Engineer: What surface does this 64-residue minibinder cover on its target, phytanoyl-CoA dioxygenase from a Poribacteria bacterium?

Target: MGPNVQLHHTKLFYKGTGKGIGFPMHQDAAWMRHEQNSQLAAIIHLTDATEEMGCLKIYPKSHQLGHFPLFNQRGRYLYPDLYPIDRATAVPVRRGQVLFFHYLTIHGSDINYSKQIRKTVLIQVNDPTDKSINGQHDRGHSQGLMLAGSSAF

Starting binder: MSPLTFSLRQLRKIMEMVLNKLKKGEMEIEIEDDDDDGISKEEILKDAAEDMKIALKMFNEAMQ

Folding the sequences together gives this model.
């Protein structure tokens, strides 16, 4: 990614306690393909995110493997046995830390088994010259805002 | 491909932008794995803005 950074999407996540299904393993690119695969995710942690709280789990360097076929459900997740979450690397972080990963990185999270809500903000950014191929998340507030450098036009 | 490189100043600006979006209610919200009813989106955004202020303070202290 060059010195120019453009905002694509932002979302606030409250991960409640006790039940649910977690976030199955996926690549963000399944929702927002770009021609040059420049997109990165940044997760700002508003609370701590321990393993018990359902912190992010990743397969390091998995972005180098390219796009994976999807389990044919509306969640756009990988097949459960291909990259099981129990073999993924947990990435616990503290409040105020920011976690970065490439939109092709295989990641997910387990259920929050703690008594505290995990709160995060996801920010997705791309090189402004990297055109969106699939527009599923093309309608966010402030989409296209330059966060660093200048627009290519 | 090289990893995206952010300066600390750029990252602080991004965090300040996020705080502003939370205060203005310009943020999409997802509540995961929670059947906790009765909390309005307005209350969630206000709560998140308060926690974002704390997170930004902790970020700034860790950097300098």
């Amino acid at each position: 990614m060059g010195p120019n950074v453009q905002l694509h999407h932002t979302k606030l996540f409250y991960k409640g306690t006790g039940k649910g299904i977690g976030f199955p393993m996926h690549q963000d690119a399944a929702w927002m393909r770009h021609e040059q695969n420049s997109q990165l995710a940044a997760i700002i942690h508003l609370t701590d995110a321990t393993e018990e709280m359902g912190c992010l789990k990743i397969y390091p360097k998995s972005h180098q493997l390219g796009h994976f076929p999807l389990f044919n459900q509306r969640g756009r997740y990988l097949y459960p046995d291909l990259y099981p979450i129990d073999r993924a690397t947990a990435v616990p972080v503290r409040r105020g830390q920011v976690l970065f990963f490439h939109y092709l990185t295989i990641h997910g999270s387990d259920i929050n088994y703690s008594k505290q809500i995990r709160k995060t903000v996801l920010i997705q950014v791309n090189d402004p010259t990297d055109k969106s191929i699939n527009g599923q998340h093309d309608r966010g507030h402030s989409q296209g805002l330059m966060l660093a450098g200048s627009s290519a036009f | 491909m090289s990893p995206l490189t952010f300066s600390l100043r750029q990252l602080r600006k991004i965090m300040e932008m996020v705080l502003n979006k939370l205060k203005k209610g310009e943020m999409e919200i997802e509540i995961e794995d929670d059947d906790d009813d009765g909390i309005s989106k307005e209350e969630i955004l206000k709560d998140a803005a308060e926690d974002m202020k704390i997170a930004l303070k902790m970020f700034n202290e860790a950097m300098q």

Analyst: A largely hydrophobic face of strands, bordered by loops and basic side chains. The binder lays two helices over it and pairs a short strand with the target's Leu12 and Tyr14. Every structure and binding effect here is a computational prediction, not a measurement. Each mutant is compared with the parent, the best design so far.

Engineer: Should L4Y/I44T bind worse than the starting design?

Analyst: No, it should bind about the same. In the binder's opening loop, Tyr4 keeps leucine's packing on the target's Leu40 and trades contact with Met1 for a hydrogen bond to the Ser38 backbone. In the second helix, Thr44 meets the target's Tyr14 as isoleucine does. The parent stays.

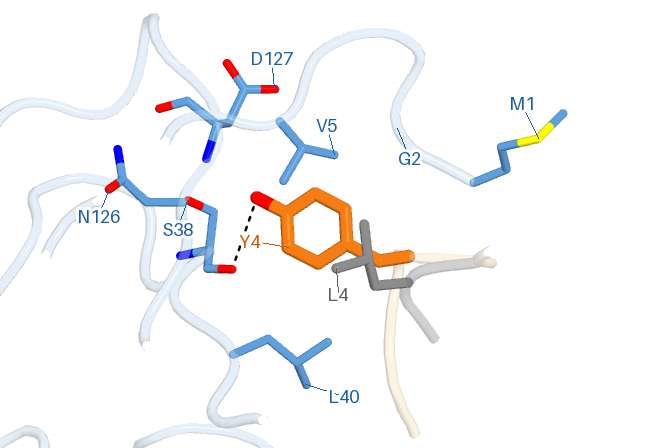
L4Y near the target's Met1, Ser38 and Leu40, with the old side chain gray, the new one orange and target residues blue. Dashes in these pictures mark polar contacts in a single prediction; the text counts only contacts that most of the models share.

Engineer: Is Q10N/A55I a stronger binder than the parent?

Analyst: No, it is predicted to be equivalent. Position 10, in the first helix, only grazes the target either way. In the second helix, Ile55 reaches beyond the target's Leu46 to Arg95 and Gly96. Contacts elsewhere come and go, including the loss of binder Met15 against target Ile44, which may offset that reach. Neither edit is kept.

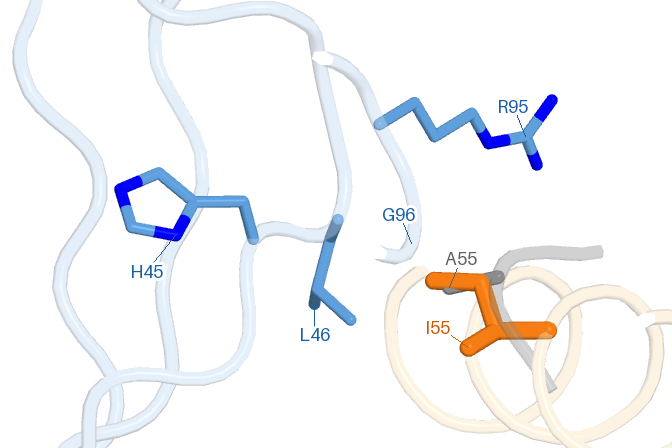
A55I beside the target's Leu46, Arg95 and Gly96.

Engineer: Should I prioritize D51E/F59S?

Analyst: No, predicted binding falls. In the second helix, Glu51 preserves aspartate's salt bridges to the target's Arg95 and Lys119 and adds packing on Leu46. Position 59 just brushes the target's Gly96 before and after. The contacts don't explain the drop, though losing phenylalanine could weaken the binder's own packing.

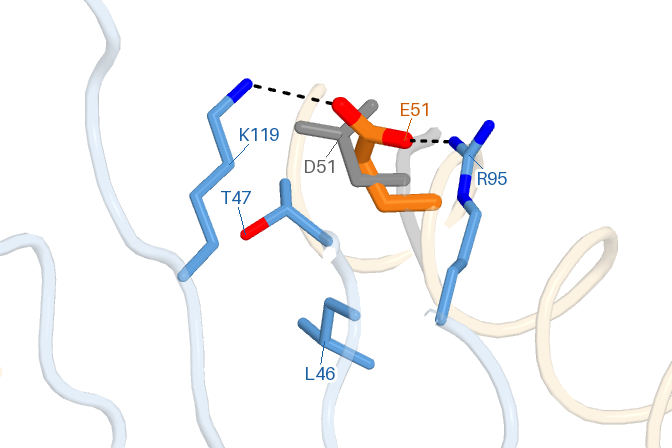
D51E with the target's Leu46, Arg95 and Lys119.

Engineer: Is it fair to say E30N/L45H outperforms the parent?

Analyst: No, computed performance is on par. On the binder's strand, Asn30 gives up the salt bridge to the target's Lys11 but retains packing on Lys11 and Phe13 and backbone pairing with Leu12 and Tyr14. His45, in the second helix, loses only a marginal touch on the target's Leu12. That salt bridge appears dispensable, but the parent stands.

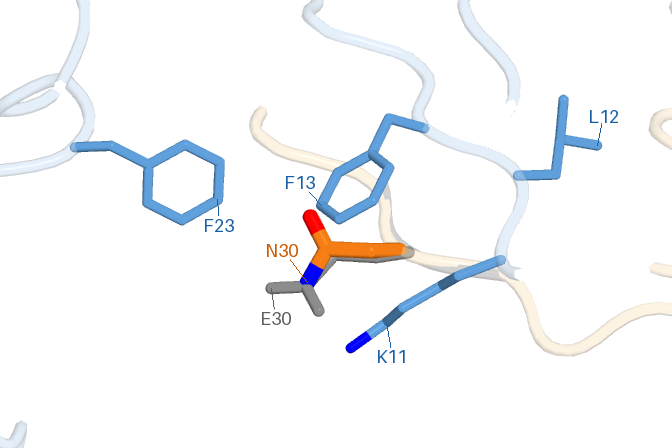
E30N next to the target's Lys11, Leu12 and Phe13.

Engineer: What's the verdict on L4V/M17Y/D36Q?

Analyst: Favourable: predicted binding improves, and this becomes the parent. Val4 pairs its backbone with the target's Ser38 and packs on Val5, Leu40, Val125 and Asn126, plausibly because valine suits an extended chain. In the first helix, Met17 barely reaches the target, whereas Tyr17 lays its ring against Leu7 and Leu145 and hydrogen-bonds to Ser142, a bond the binder's Lys21 gives up. Gln36, in a loop, merely skims the target's Ile117. The first two edits look likeliest to matter, but none is isolated.

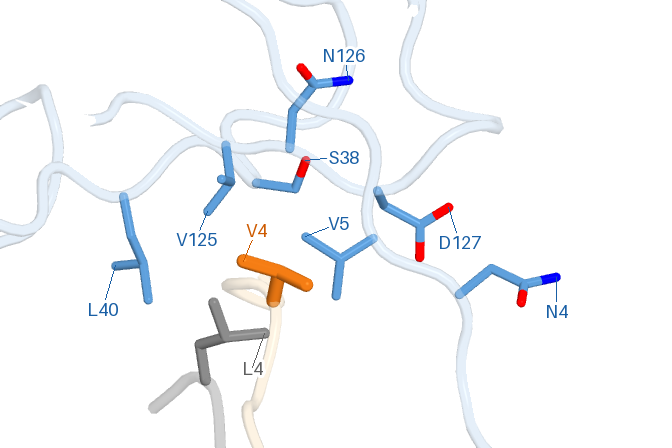
L4V among the target's Val5, Ser38, Leu40, Val125 and Asn126.

Engineer: Does K13Y/D33K/F59L lose or gain affinity against this new parent?

Analyst: It is predicted to lose affinity. In the loop after the binder's strand, Asp33 has a salt bridge to the target's Lys15 and a hydrogen bond to the Gly22 backbone. Lys33 swaps these for packing on the target's Tyr14, and positive charge probably suits this basic edge poorly. Tyr13 in the first helix finds the target's Phe153, while Leu59 loses its faint contact.

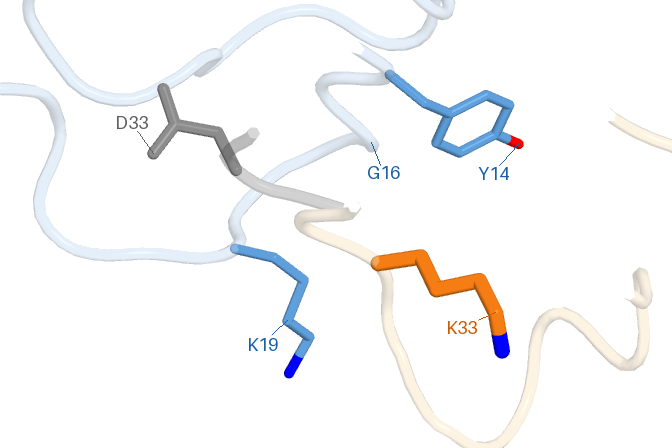
D33K near the target's Tyr14, Gly16 and Lys19, with the old binder laid onto the new pose.

Engineer: Should K21R/M27V/I44T bind worse than the parent?

Analyst: Yes, it should bind far worse. Met27, in the loop before the binder's strand, reaches the target's Val121. The shorter Val27 keeps Lys11 and Leu12 and adds Thr10, but misses Val121. Arg21 gains a hydrogen bond to the target's Gln143, while binder Tyr17 loses packing on Ser142. Thr44 still meets the target's Tyr14 and appears in an earlier neutral mutant, so suspicion falls on the other edits.

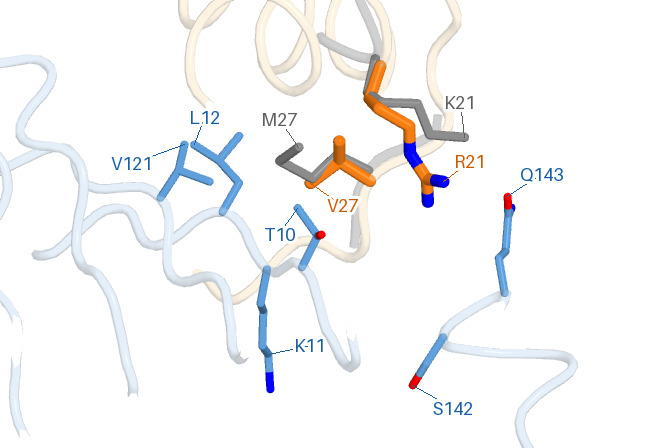
M27V and K21R with the target's Thr10, Lys11, Leu12, Val121 and Gln143.

Engineer: Is E28P/A48H/M52S a stronger binder?

Analyst: No, it is predicted to be much weaker, and no reliable bound arrangement emerges. In the parent, loop residue Glu28 forms a salt bridge with the target's Lys11 and pairs its backbone with Leu12. Proline has neither the charge nor a backbone NH. In the second helix, Ala48 rests on the target's Leu12, and Met52 on its Ile44 and Leu46. Histidine may crowd the first site and serine underfill the second.

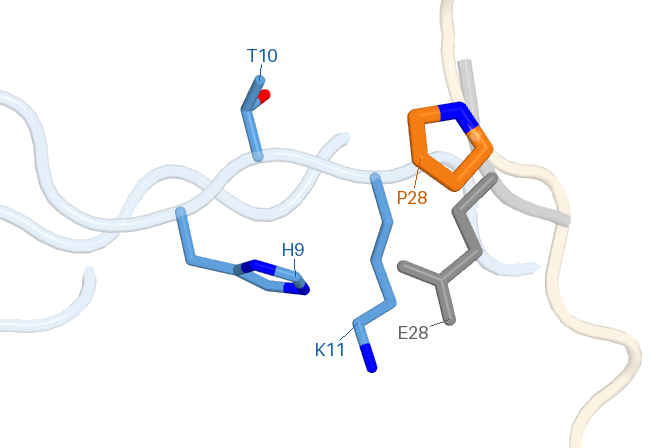
E28P beside the target's His9, Thr10 and Lys11.

Engineer: Does I29T/A48G deserve priority?

Analyst: No, modelled binding falls. Thr29, on the binder's strand, packs on the target's Leu12, which isoleucine hardly meets. Gly48 makes a backbone hydrogen bond to the target's Tyr14 but lacks alanine's methyl group against Leu12. That loss, glycine's poor helix propensity or a more polar strand could each contribute.

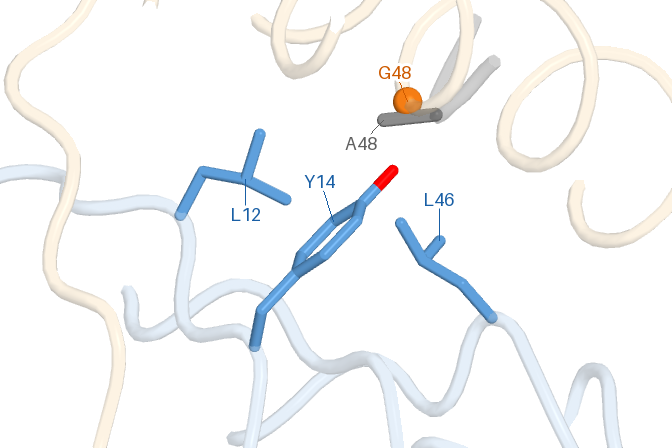
A48G with the target's Leu12, Tyr14 and Leu46.

Engineer: Would you say P3E/L11P/V18L outperforms the parent?

Analyst: No, it underperforms badly in the prediction, and the binder shifts position. Glu3 loses proline's packing on the target's Leu40, and binder Val4 unpairs from Ser38. Pro11 abandons leucine's contacts with the target's Val98 and Phe100 and probably disrupts the first helix. Further along that helix, Leu18 retains valine's contacts with the target's Ile44, Val121 and Ile123 and adds Thr10, so it is a less obvious suspect.

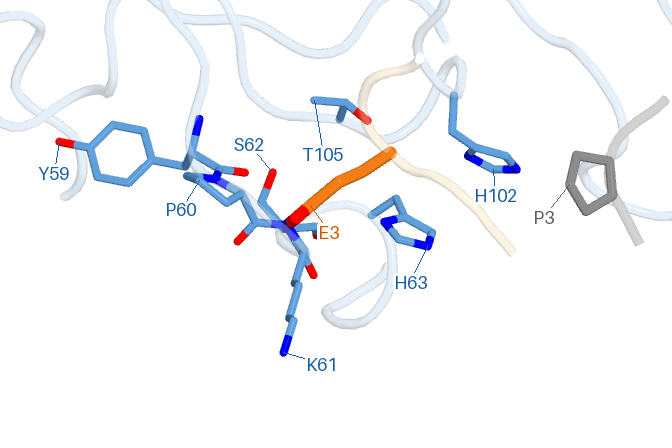
P3E near the target's Tyr59, His63 and His102, with the old binder laid onto the new pose.

Engineer: How does E30Y/A48Y fare?

Analyst: Unfavourably, with weaker predicted binding. Tyr30 keeps the backbone pairing but leaves the target's Lys11 for Phe23. Tyr48 spreads from the target's Leu12 to Tyr14, Leu46, Lys119 and Val121, and hydrogen-bonds to its backbone. These richer contacts don't account for the decline. Since Asn30 is tolerated without the salt bridge, strain from added bulk is a plausible cause, and the binder's Pro3 and Val4 do slip off the target's Leu40.

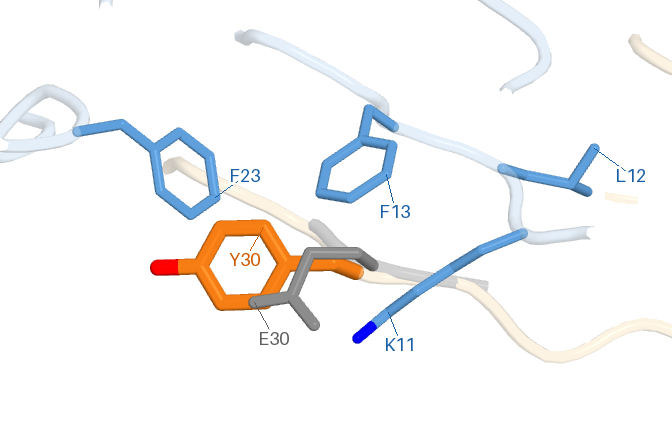
E30Y alongside the target's Lys11, Phe13 and Phe23.

Engineer: Is affinity lost or gained with L22R/E30R/I54K?

Analyst: A great deal is predicted to be lost, with no dependable placement of the binder. The parent's Glu30 faces the target's Lys11, and its Ile54, in the second helix, lies against Arg95, so both edits put positive charge beside positive charge. Arg22 adds more where leucine, in the first helix, grazes the target's Leu12. Repulsion is a reasonable inference, with no single edit to blame.

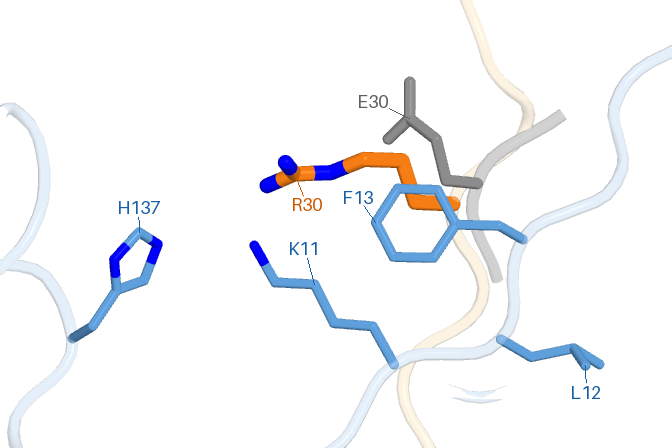
E30R near the target's Lys11, Phe13 and His137.

Engineer: Should I expect L11W/I14V to bind worse?

Analyst: Yes, it is expected to bind worse than the parent. Both edits are in the first helix. Trp11 keeps the target's Phe100 but trades Val98 for Ala42. The smaller Val14 leaves the target's Ile123 and Leu147 and meets Phe153 instead. Binder Val4 also loses its pairing with Ser38. This face seems to need a matching shape as well as hydrophobicity.

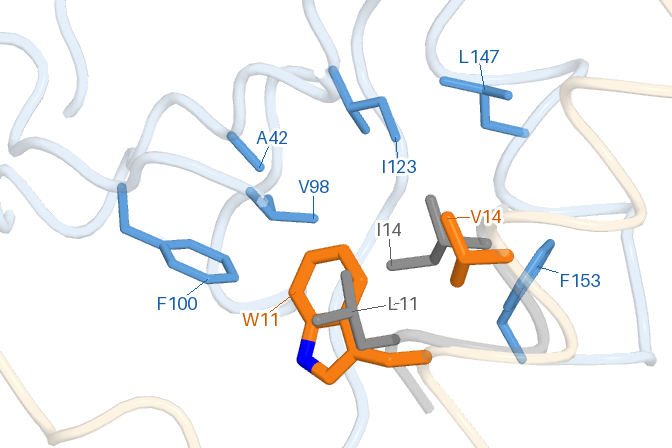
L11W and I14V among the target's Ala42, Val98, Phe100, Ile123, Leu147 and Phe153.

Engineer: Does K21Y/F59L bind more strongly than the parent?

Analyst: No, it is computed to be weaker. The parent's Lys21 has no lasting contact, and Tyr21 only brushes the target's His141. Leu59 loses phenylalanine's light touch on the target's Gly96. Such small changes explain little. Every mutant replacing the binder's Phe59 fares worse, hinting at a role in its fold, but always alongside other edits.

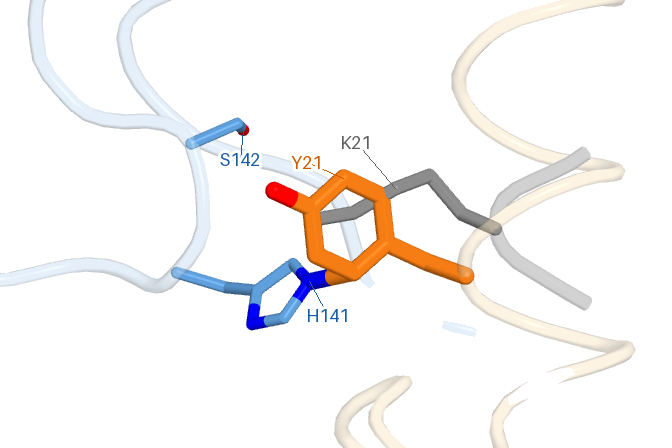
K21Y by the target's His141 and Ser142.

Engineer: Should M27E/D33G be a priority?

Analyst: No, predicted binding drops. Glu27 hydrogen-bonds to the target's Thr10 and the Lys11 backbone, but surrenders methionine's packing on Leu12 and Val121. Gly33 has no side chain to hold the target's Lys15 or Gly22. The mutants with Val27 and Glu27 both miss Val121, which suggests this site prefers a long nonpolar chain.

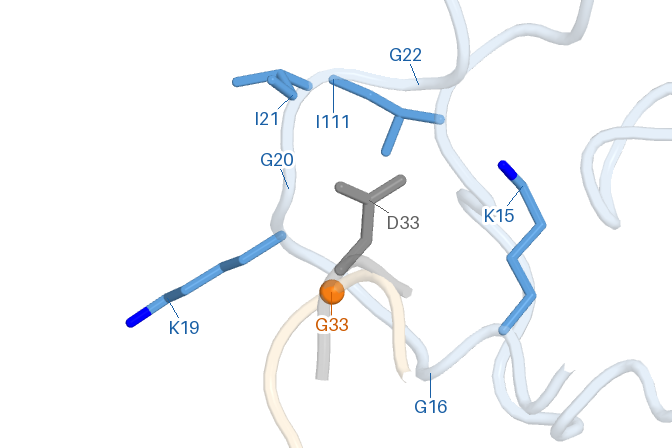
D33G near the target's Lys15, Gly16, Lys19 and Gly22.

Engineer: And the verdict on M1S/A55V?

Analyst: Favourable: computed binding improves, so both edits are kept. Val55 holds alanine's contact with the target's Leu46 and adds Gly96. Ser1, at the binder's tip, gives up methionine's packing on the target's His63 and His102 and just grazes Gln36. Valine may fill a shallow hollow, but the Ile55 mutant also reaches Gly96 without a predicted gain, so the credit cannot be assigned.

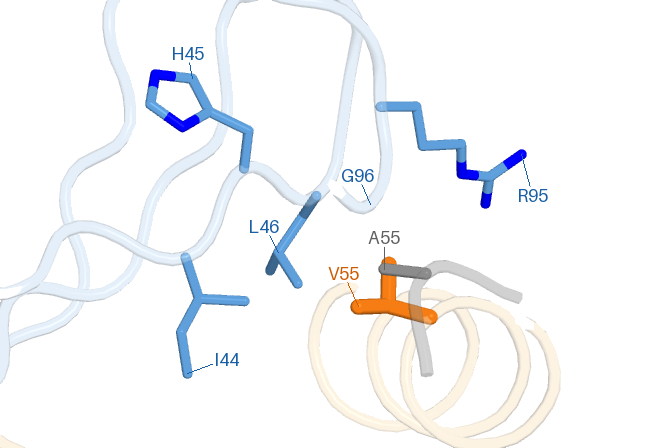
A55V against the target's Leu46, Arg95 and Gly96.

Engineer: Which design is best overall?

Analyst: That last mutant, which carries M1S/L4V/M17Y/D36Q/A55V. It is predicted to bind far better than the start, with a confidently modelled interface.

Final binder: SSPVTFSLRQLRKIMEYVLNKLKKGEMEIEIEDDDQDGISKEEILKDAAEDMKIVLKMFNEAMQ

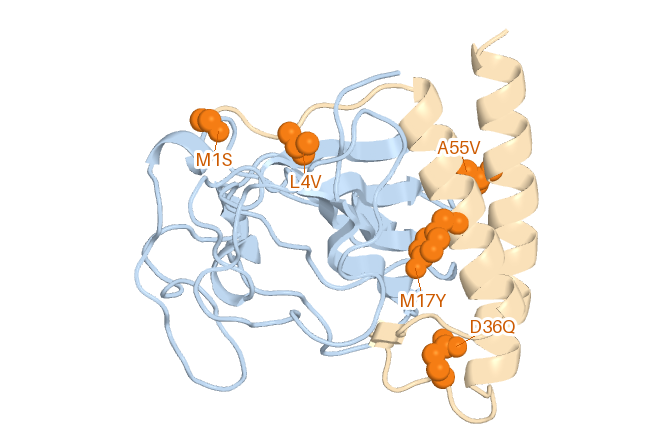
The whole final complex, with the target pale blue, the binder pale orange and side chains that differ from the start as orange spheres.

Engineer: What does this target want from a binder?

Analyst: The predictions favor backbone pairing, from binder positions 28, 30 and 32 to the target's Leu12 and Tyr14, and from Val4 to its Ser38. They favor fitted nonpolar side chains over the strands: the binder's Phe6, Ile14, Met15, Val18, Met27, Met52 and Val55, with a small Ala48 and with Tyr17 reaching the target's Leu7, Ser142 and Leu145. At the rim, they favor acids at binder positions 28, 32, 47 and 51, facing the target's Lys11, Lys15, Arg95 and Lys119, while position 30 tolerates asparagine.

They argue against positive charge near that rim, proline at binder positions 11 or 28, resizing 11, 14 or 48, shortening 27, and replacing Asp33 or Phe59. These lessons come from combined edits, so each is an inference, and extra contacts alone do not ensure better predicted binding.